# Designing an antibody against ribosomal protein bL21

Target, bacterial large ribosomal subunit protein bL21: MYAVIEAAGRQYRVELGETVKMEKIASEPGTPIVFDKVLVVTTDAGTQIGKPYVLDAKVSGTIVRTTRDRKIRVFTYKNKTTHKKLIGHRQTSTYVKITEIG

Starting binder, an antibody Fv: VH: EVQLVESGGGLVQPGGSLRLSCAASGFTSDFYLIHWVRQAPGKGLEWVAEFDSLKSKTYYADSVKGRFTISADTSKNTAYLQMNSLRAEDTAVYYCARQDITLYDSILIFSREYWGQGTLVTVSS VL: DIQMTQSPSSLSASVGDRVTITCRASQSIRSRLAWYQQKPGKAPKLLIYSATTLQSGVPSRFSGSRSGTDFTLTISSLQPEDFATYYCQQYFDKIRTFGQGTKVEIK

A model of the two together, with the target as the first chain:
């Protein structure tokens, strides 16, 4: 069983029991979540494709953890010589276990 | 600090009516689930009713359907259980439970489930 | 109406014992099953939802499993604070149903 969901402007293809890396969700581990926008869901009963969303399907998950990712680099210019300043930025990601599809 | 406080329990005769209240404090979401669960003395738990504020839906156990009505007043952070046509088998401690729902970037986030202390309803002649 | 048959109705155990409690659903409920703990005079406390997912703050000695319509709560090493009554609850249907409960007593 799998689904395609939309969250935080991104689309995710998820399978039952999968742990999915997502944008930060400010909640504790063990927090139950439900995805409001479901684009596609495939179950034993068949495939439903949303127009644009499947209204009768439930895709649920549980927050496993939220961690900081490795740094990304941002460049800036100081003067007419190409002097670049590297600034490290860390992105925070939330890992969600998919507990229910359909 | 999050709290749920039930009130309105007491002694009532068969066929009578009673309204239970579940006053919530410390909850910040506009959306929530409210459950009523009862436990007869020395017996197990029985689910009674649910109000889903997001879907605006109510659900009832068959044993109370048609006699009990769950409602909520979000402006007062209070849920109610109106109990009519009470019977001896309705004698129980009545608990309310609440779970907040926060919508964040198309994700519904459910809080932990909070429970009140219970209020005793006794239906006796 | 979905019935939840819980067994045993009671058991006696010692601190450190492995305890297993079962629930059987009268029909498929997928993984929409919760386990609750209740101590005398207190409201129930959610331990596990979605059959296997521990609620935040619940010790890892608690675990849940599913095989078809059979569900199991396991306490791997019983602690003094675990003596209580345990209930399963299905929430697959619009009407939720508790099992009859299992009282875990000190031996």
């Amino acid at each position: 069983m799998y689904a395609v969901i939309e969250a935080a402007g991104r689309q995710y293809r998820v399978e039952l029991g999968e742990t999915v890396k997502m944008e930060k969700i400010a909640s504790e581990p063990g927090t139950p979540i439900v995805f409001d926008k479901v684009l596609v869901v495939t179950t034993d009963a068949g495939t439903q494709i949303g127009k644009p969303y499947v209204l009768d399907a439930k895709v649920s998950g549980t927050i496993v953890r939220t961690t900081r990712d490795r740094k990304i680099r941002v460049f800036t210019y100081k003067n007419k010589t190409t002097h670049k300043k590297l600034i490290g930025h860390r992105q925070t990601s939330t890992y969600v276990k998919i507990t229910e599809i359909g | 600090e999050v709290q749920l406080v039930e009130s309105g329990g007491g002694l009532v005769q068969p066929g009578g009516s009673l309204r239970l209240s579940c006053a919530a404090s410390g909850f910040t979401s506009d959306f929530y689930l409210i459950h009523w669960v009862r436990q007869a003395p020395g017996k197990g738990l029985e689910w009674v009713a649910e109000f889903d504020s997001l879907k605006s839906k109510t659900y009832y156990a068959d044993s109370v359907k048609g006699r009990f009505t769950i409602s909520a007043d979000t402006s007062k952070n209070t849920a109610y259980l109106q109990m009519n046509s009470l019977r001896a088998e309705d004698t129980a401690v009545y608990y309310c439970a609440r779970q907040d729902i926060t919508l964040y970037d198309s994700i519904l986030i459910f809080s932990r489930e909070y429970w009140g202390q219970g209020t005793l309803v006794t239906v006796s002649s | 109406d979905i019935q939840m048959t819980q067994s045993p109705s009671s058991l006696s155990a010692s601190v450190g014992d492995r305890v297993t409690i079962t629930c059987r659903a009268s029909q498929s409920i997928r993984s929409r099953l919760a386990w609750y703990q209740q101590k005398p005079g207190k409201a129930p406390k959610l331990l596990i939802y979605s059959a296997t997912t521990l609620q935040s703050g619940v010790p890892s000695r608690f675990s849940g499993s599913r095989s078809g319509t059979d569900f199991t709560l396991t306490i791997s090493s019983l602690q003094p604070e675990d003596f209580a009554t345990y209930y399963c609850q299905q929430y697959f249907d619009k009407i939720r149903t508790f099992g009859q409960g299992t009282k875990v007593e000190i031996k």

The prefixes H: and L: mark the binder's heavy and light chains, and residues without a prefix belong to the target. Numbering is sequential along each chain and follows no antibody scheme. All structures and binding effects here are computed predictions, not experimental findings.

The site consists of strands and neighbouring loops. The binder's CDR-H3 loop runs alongside the target from Pro32 to Asp36, forming backbone hydrogen bonds, while the light chain reaches Thr62, Glu100 and Gly102. Each variant is made from, and compared with, the best design so far, called the parent sequence.

## CDR-H3 along the target strand, and the light chain beside it

H:Phe110 rests against Pro32 and Val34 and makes a backbone hydrogen bond with Pro32. If the budget covers only variants that improve binding, does H:Phe110Ile qualify?

Result: It doesn't; predicted binding goes down. Isoleucine keeps the same contacts, but packing is lost between L:Arg32 and Glu100 and between L:Thr53 and Thr62. The aromatic ring may help position the light chain.

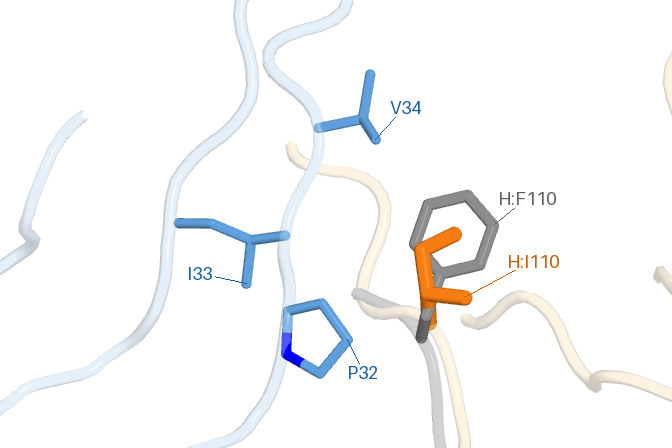
H:Phe110Ile beside Pro32, Ile33 and Val34, with the old side chain gray, the new one orange and target residues blue. Each close-up shows one of several predicted models, with close polar atoms joined by dashes; a bond that most other predictions lack is treated as absent in the text.

H:Ser106 touches and hydrogen-bonds to Lys37, and its backbone pairs with that of Asp36. What verdict would you give H:Ser106Met?

Result: Strongly unfavourable; computed binding falls sharply. No reliable bound arrangement emerges, so the new contacts are unknown. Methionine may be too long for this spot.

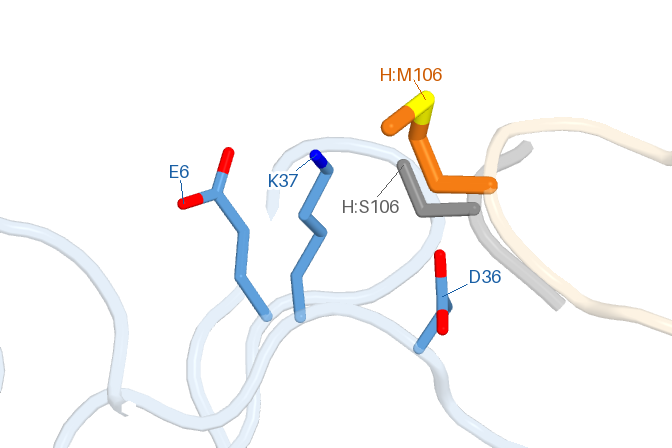
H:Ser106Met near Glu6, Asp36 and Lys37.

Should you expect H:Ser106Arg, at the same serine beside Asp36 and Lys37, to leave binding intact or change it?

Result: Change it, much for the worse, in the prediction. Arginine keeps the backbone bond and lies against Lys37, but the binder shifts and L:Arg32 loses its packing with Glu100. Extra bulk and repulsion from Lys37 probably both contribute.

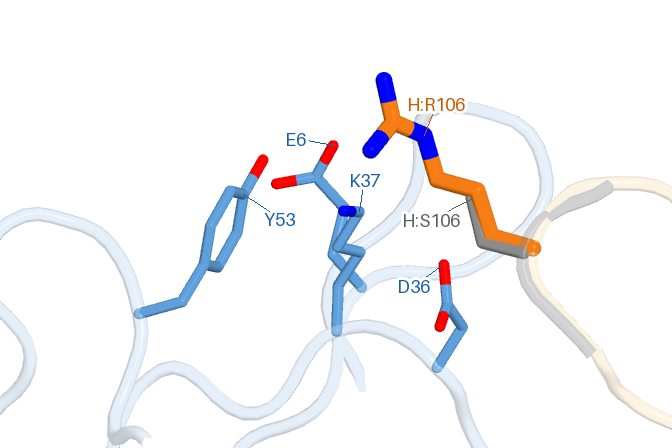
H:Ser106Arg with Glu6, Asp36, Lys37 and Tyr53.

L:Arg32 lies against Glu100 and forms a salt bridge with it, close to the positive Lys58. Would the binder bind better or worse after L:Arg32Leu?

Result: Worse, as modelled. Leucine still touches Glu100 and removes the like-charge pairing with Lys58, but cannot make the salt bridge. A hydrocarbon side chain is probably a poorer neighbour for this acid than a positive one.

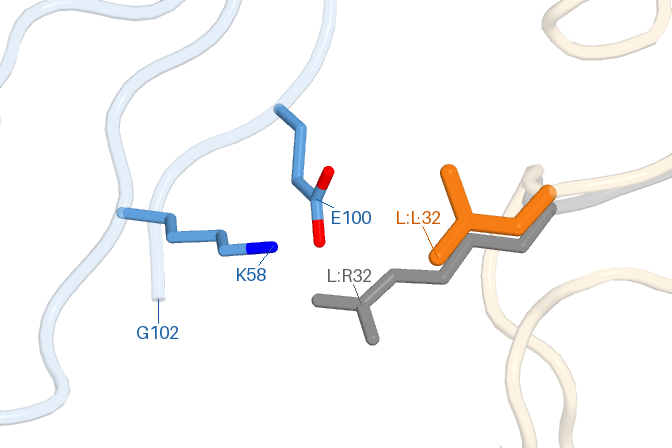
L:Arg32Leu among Lys58, Glu100 and Gly102.

H:Ile107 nestles among Ala7, Ile25, Ile33 and Phe35. Does H:Ile107Leu earn a place on a budget reserved for improvements?

Result: It doesn't; predicted binding drops steeply, and the complex has no dependable structure. The two side chains are equal in size and differ in branching, which suggests that this hydrophobic patch selects for shape.

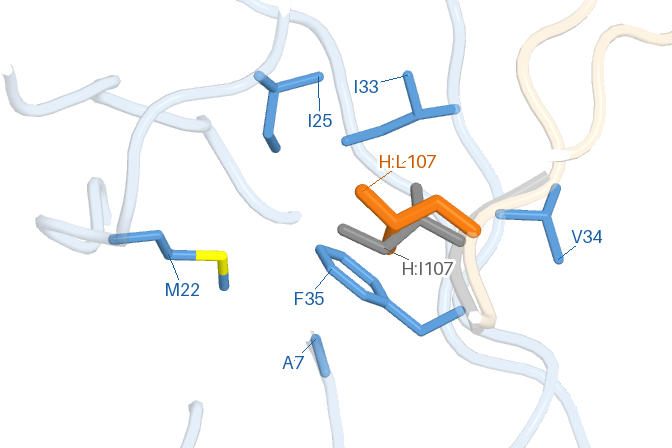
H:Ile107Leu with Ala7, Met22, Ile25, Ile33, Val34 and Phe35.

H:Phe110 covers Pro32 and Val34, while L:Ser50 only grazes Thr99. What is your verdict on H:Phe110Leu together with L:Ser50Ala?

Result: Unfavourable; computed binding goes down. Leucine retains the phenylalanine's contacts, and alanine meets Glu100. H:Asp105 gains a hydrogen bond to the Ala8 backbone, and L:Arg32 is no longer near Lys58. These contacts do not explain the decline. Losing the ring would fit the isoleucine result, but either replacement could be responsible.

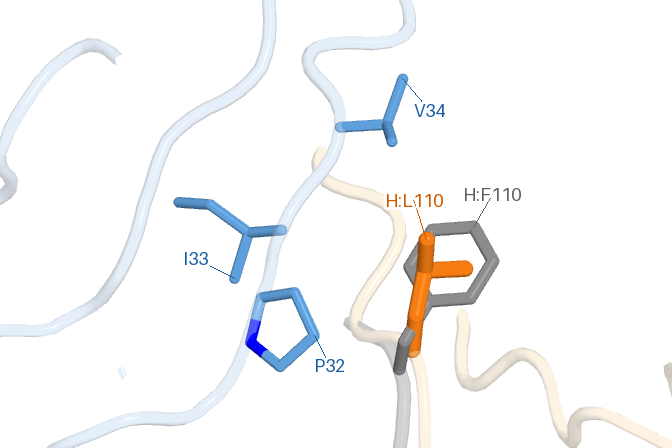
H:Phe110Leu beside Pro32, Ile33 and Val34.

H:Ser106 bonds to Asp36 and Lys37. The framework residue L:Tyr49 leans on Pro32 and hydrogen-bonds to Thr62 and the Gly30 backbone. Will H:Ser106Asn with L:Tyr49Asp preserve binding or alter it?

Result: Alter it, with a large predicted loss. The binder finds no well-defined placement. Two hydrogen-bonding positions change at once, so their effects cannot be separated.

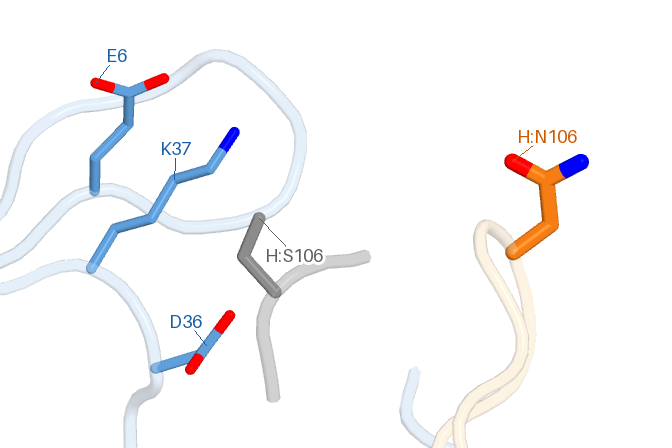
H:Ser106Asn near Glu6, Asp36 and Lys37, with the variant laid onto the earlier design's pose.

L:Leu54 just brushes Gly30, and H:Ser106 sits against Lys37. Would binding be better or worse after H:Ser106Met plus L:Leu54Gln?

Result: Far worse, by the prediction, again without a trustworthy arrangement. Methionine does comparable damage alone, so it is probably enough to account for this, and the glutamine offers no evident rescue.

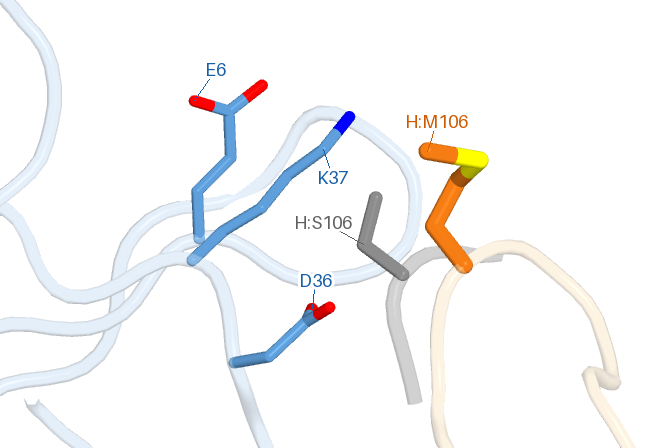
H:Ser106Met with Glu6, Asp36 and Lys37.

H:Ser106Lys replaces the serine that bonds to Asp36 and Lys37. If only stronger binders are worth making, does it qualify?

Result: It doesn't; modelled binding is much weaker. The binder shifts, and the lysine makes a backbone hydrogen bond to Gln11 instead. H:Asp105 loses its packing with Ala8, as does H:Ile109 with Ile25. Like arginine, lysine seems too long and too positive to settle beside Lys37.

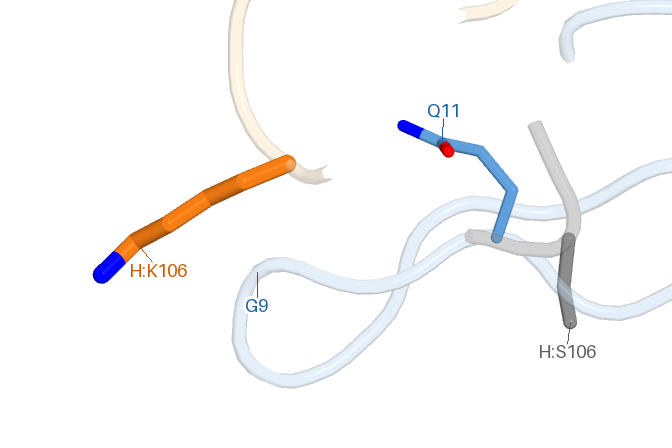
H:Ser106Lys near Gly9 and Gln11, with the old binder laid onto the new pose.

H:Asp105 touches Ala8 and pairs with its backbone, and H:Phe110 lies over Pro32 and Val34. How would you judge H:Asp105Gly with H:Phe110Tyr?

Result: Neutral; predicted binding is about level, and the parent sequence stays. Tyrosine keeps the ring's contacts, while glycine has no lasting ones. H:Ser106 trades its hydrogen bond to Lys37 for one to the Glu6 backbone, and H:Ile109 reaches Ser27. Both replacements may be tolerated, or their effects may cancel.

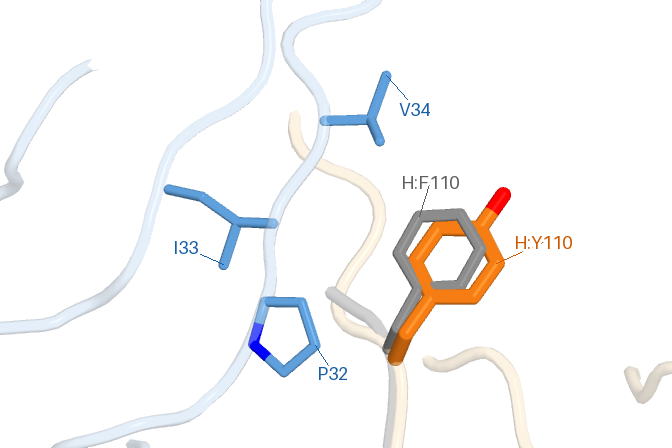
H:Phe110Tyr beside Pro32, Ile33 and Val34.

In the parent sequence, H:Ser106 still hydrogen-bonds to Lys37 and the Asp36 backbone. Should you expect H:Ser106Asp to leave binding intact or change it?

Result: Change it, for the better, in the prediction. This variant becomes the parent sequence. Aspartate forms a salt bridge with Lys37 and a hydrogen bond to the Ala8 backbone, although it gives up the Asp36 bond and lies near the negative Glu6. A short side chain that complements Lys37 probably outweighs those costs.

Elsewhere, H:Tyr104 meets Ala26, and L:Arg30 gains a hydrogen bond to Thr43 and a salt bridge with Asp44. L:Tyr49 loses its bond to Gly30, and L:Thr53 its packing with Thr62.

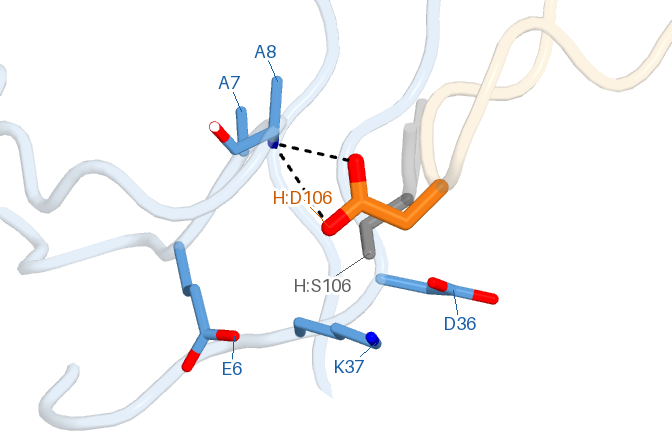
H:Ser106Asp among Glu6, Ala7, Ala8, Asp36 and Lys37.

## The light chain around Glu100

L:Tyr49 now touches Pro32 and hydrogen-bonds to Thr62, while L:Ser50 touches and hydrogen-bonds to Glu100. Would the binder do better or worse with L:Tyr49Arg and L:Ser50Glu?

Result: Worse, as computed. Arginine keeps the Pro32 contact but loses the Thr62 bond. Glutamate bonds to Thr99 yet brings negative charge close to Glu100. Some contacts form elsewhere, but others disappear, including the salt bridge from L:Arg32 to Glu100. Repulsion between the acids is a plausible cause, though neither replacement is tested alone.

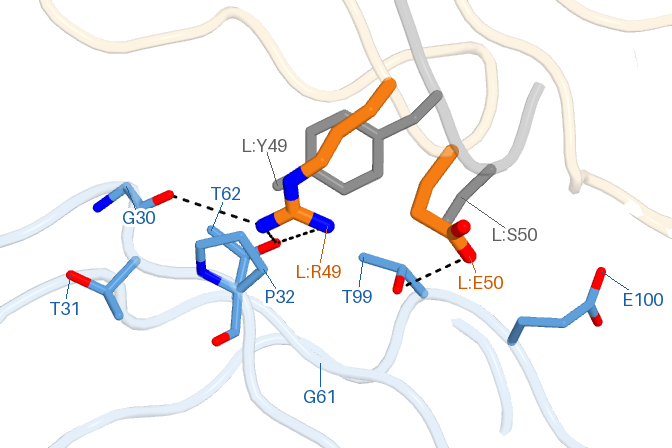
L:Tyr49Arg and L:Ser50Glu near Pro32, Thr62, Thr99 and Glu100.

L:Arg30 contacts Met1, hydrogen-bonds to Thr43 and forms a salt bridge with Asp44. L:Arg32 pairs with Glu100 and bonds to the Gly102 backbone. With funds for improvements only, does L:Arg30Gln plus L:Arg32Lys qualify?

Result: It doesn't; predicted binding is roughly flat, and the parent sequence is kept. Glutamine only skims Ile101, and lysine retains just the Gly102 bond. Both salt bridges vanish at little apparent cost, which the contacts do not explain. Perhaps keeping a positive charge near Glu100, as leucine does not, is enough.

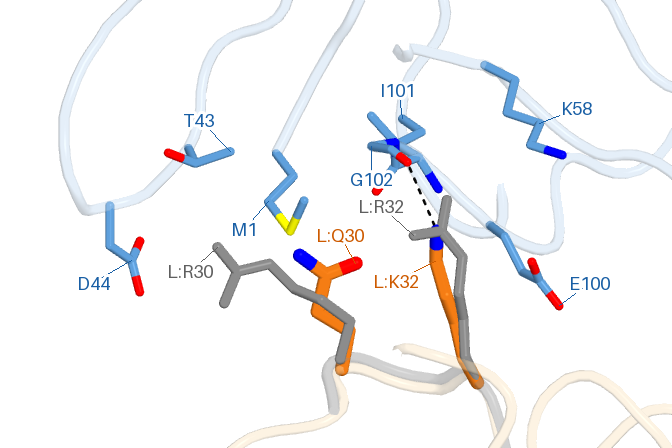
L:Arg30Gln and L:Arg32Lys with Met1, Thr43, Asp44, Glu100, Ile101 and Gly102.

## The heavy-chain loops

H:Ile109 fits against Ser27 and Ile33. What verdict would you give H:Ile109Trp?

Result: Very unfavourable; expected binding falls a long way. No convincing complex is obtained. Tryptophan's double ring is probably too large to fit while the neighbouring backbone stays paired with the target.

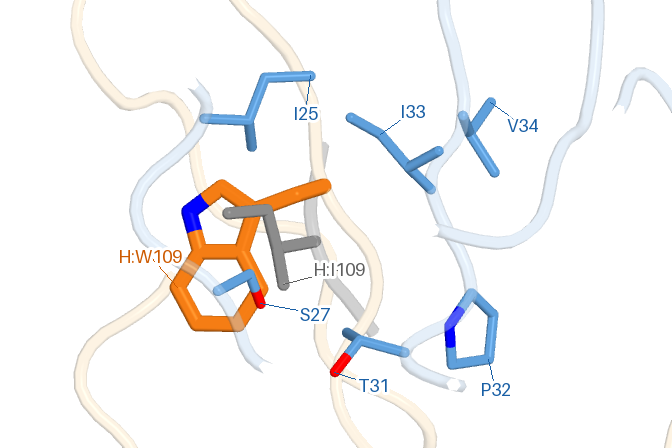
H:Ile109Trp near Ile25, Ser27, Pro32 and Ile33.

H:Leu33, in CDR-H1, has no persistent contact with the target, and H:Asp105 now only grazes Ala8. Will H:Leu33Ile with H:Asp105Gly leave binding as it is or change it?

Result: Change it, for the better, as modelled. Both replacements join the parent sequence. Neither new residue holds a target contact, so the contacts offer no explanation. Glycine might ease the loop's turn or reduce the negative charge beside H:Asp106, and isoleucine might adjust packing within the binder. Glycine's earlier pairing with H:Phe110Tyr gives no net gain, and no variant isolates either replacement.

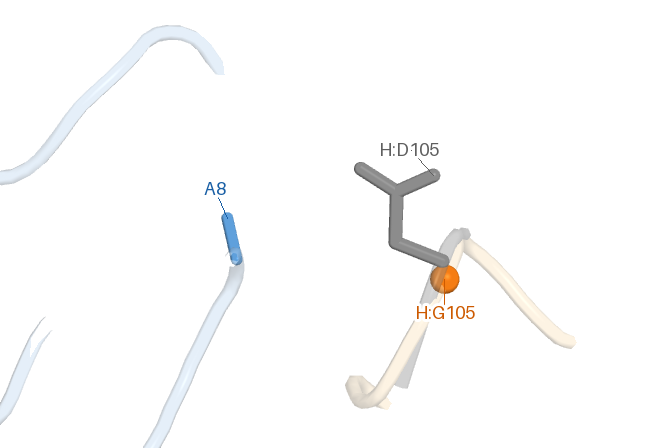
H:Asp105Gly beside Ala8.

H:Asp106, close to Glu6, holds a salt bridge with Lys37 and a hydrogen bond to the Ala8 backbone. Would binding be better or worse after H:Asp106Met?

Result: Much worse, according to the prediction. Methionine lies against Glu6 and Lys37 and restores the backbone bond to Asp36, and the light chain gains some packing. However, the Lys37 salt bridge is gone, as is the one between L:Arg30 and Asp44. Added packing apparently cannot substitute for a short, charge-matched side chain.

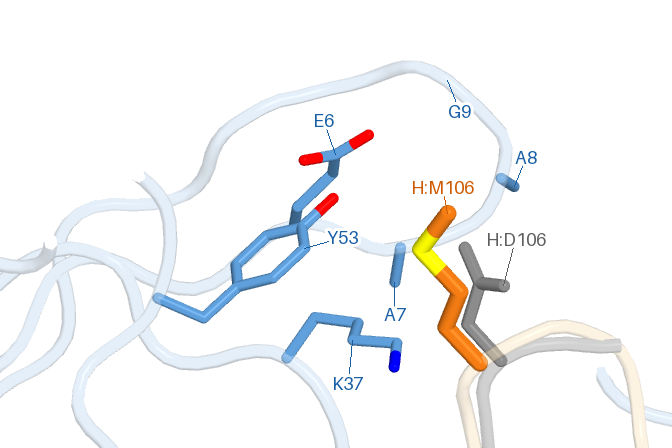
H:Asp106Met among Glu6, Ala8, Lys37 and Tyr53.

H:Leu108 rests on Val34 and pairs with its backbone. On a budget limited to gains in binding, does H:Leu108Arg qualify?

Result: It qualifies; predicted binding goes up, and the replacement is carried forward. Arginine keeps both Val34 contacts and adds a salt bridge with Asp36. Its hydrocarbon stem probably does leucine's job while its charged tip reaches the acid. That seems to outweigh the nearness of Lys58 and the loss of the bond from H:Asp106 to Ala8.

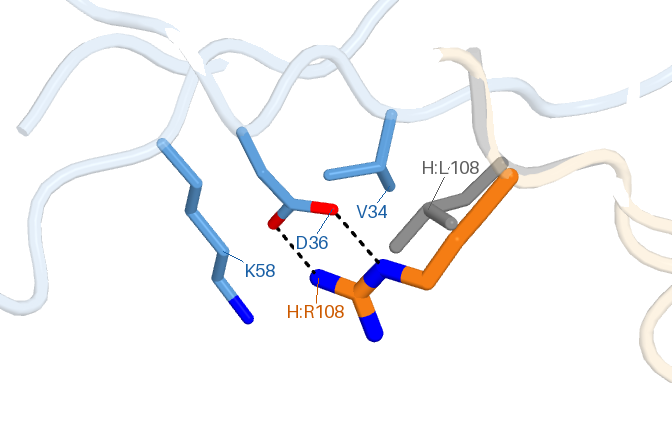
H:Leu108Arg with Val34, Asp36 and Lys58.

H:Asp30, in CDR-H1, makes no sustained contact with the target. Should you expect H:Asp30Lys to leave binding intact or change it?

Result: Leave it intact; computed binding is similar, and the parent sequence stays. Lysine also fails to engage the target, so the charge reversal is probably too distant to matter.

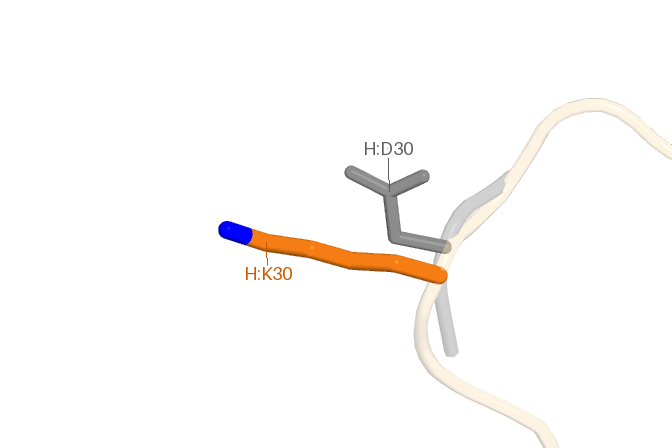
H:Asp30Lys, with no target residue close enough to be drawn.

## The whole interface

The best design carries H:Leu33Ile, H:Asp105Gly, H:Ser106Asp and H:Leu108Arg, with the light chain unchanged. It is predicted to bind far better than the starting binder, and its interface is modelled with confidence.

Final sequence: VH: EVQLVESGGGLVQPGGSLRLSCAASGFTSDFYIIHWVRQAPGKGLEWVAEFDSLKSKTYYADSVKGRFTISADTSKNTAYLQMNSLRAEDTAVYYCARQDITLYGDIRIFSREYWGQGTLVTVSS VL: DIQMTQSPSSLSASVGDRVTITCRASQSIRSRLAWYQQKPGKAPKLLIYSATTLQSGVPSRFSGSRSGTDFTLTISSLQPEDFATYYCQQYFDKIRTFGQGTKVEIK

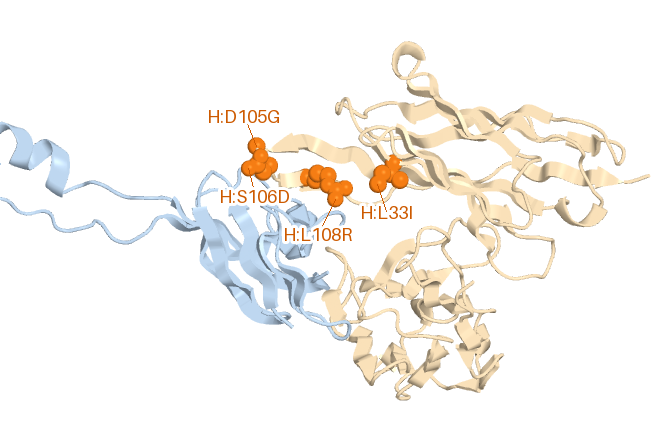
The final complex, with the target pale blue, the binder pale orange and side chains that differ from the start as orange spheres.

The predictions favour a CDR-H3 whose backbone pairs with Pro32 and Val34 and whose side chains match the charges just beyond that strand. A short acid at H:106 meets Lys37, and arginine at H:108 covers Val34 while reaching Asp36. Alongside them, the favoured residues are isoleucine at H:107 for the patch of Ala7, Ile25, Ile33 and Phe35, a compact hydrophobic side chain at H:109, and probably an aromatic ring at H:110. H:Ile33 and H:Gly105 are supported only as a pair.

On the light chain, the predictions favour keeping L:Tyr49 and L:Ser50 together, facing Thr62 and Glu100, and a positive side chain at L:32. The CDR-L1 salt bridges themselves appear negotiable.

The replacements to avoid most are long or positive side chains at H:106, leucine's different branching at H:107 and tryptophan's bulk at H:109. A hydrophobic residue at L:32 or an aliphatic one at H:110 carries a smaller predicted cost, and an acid placed beside Glu100 may do so too.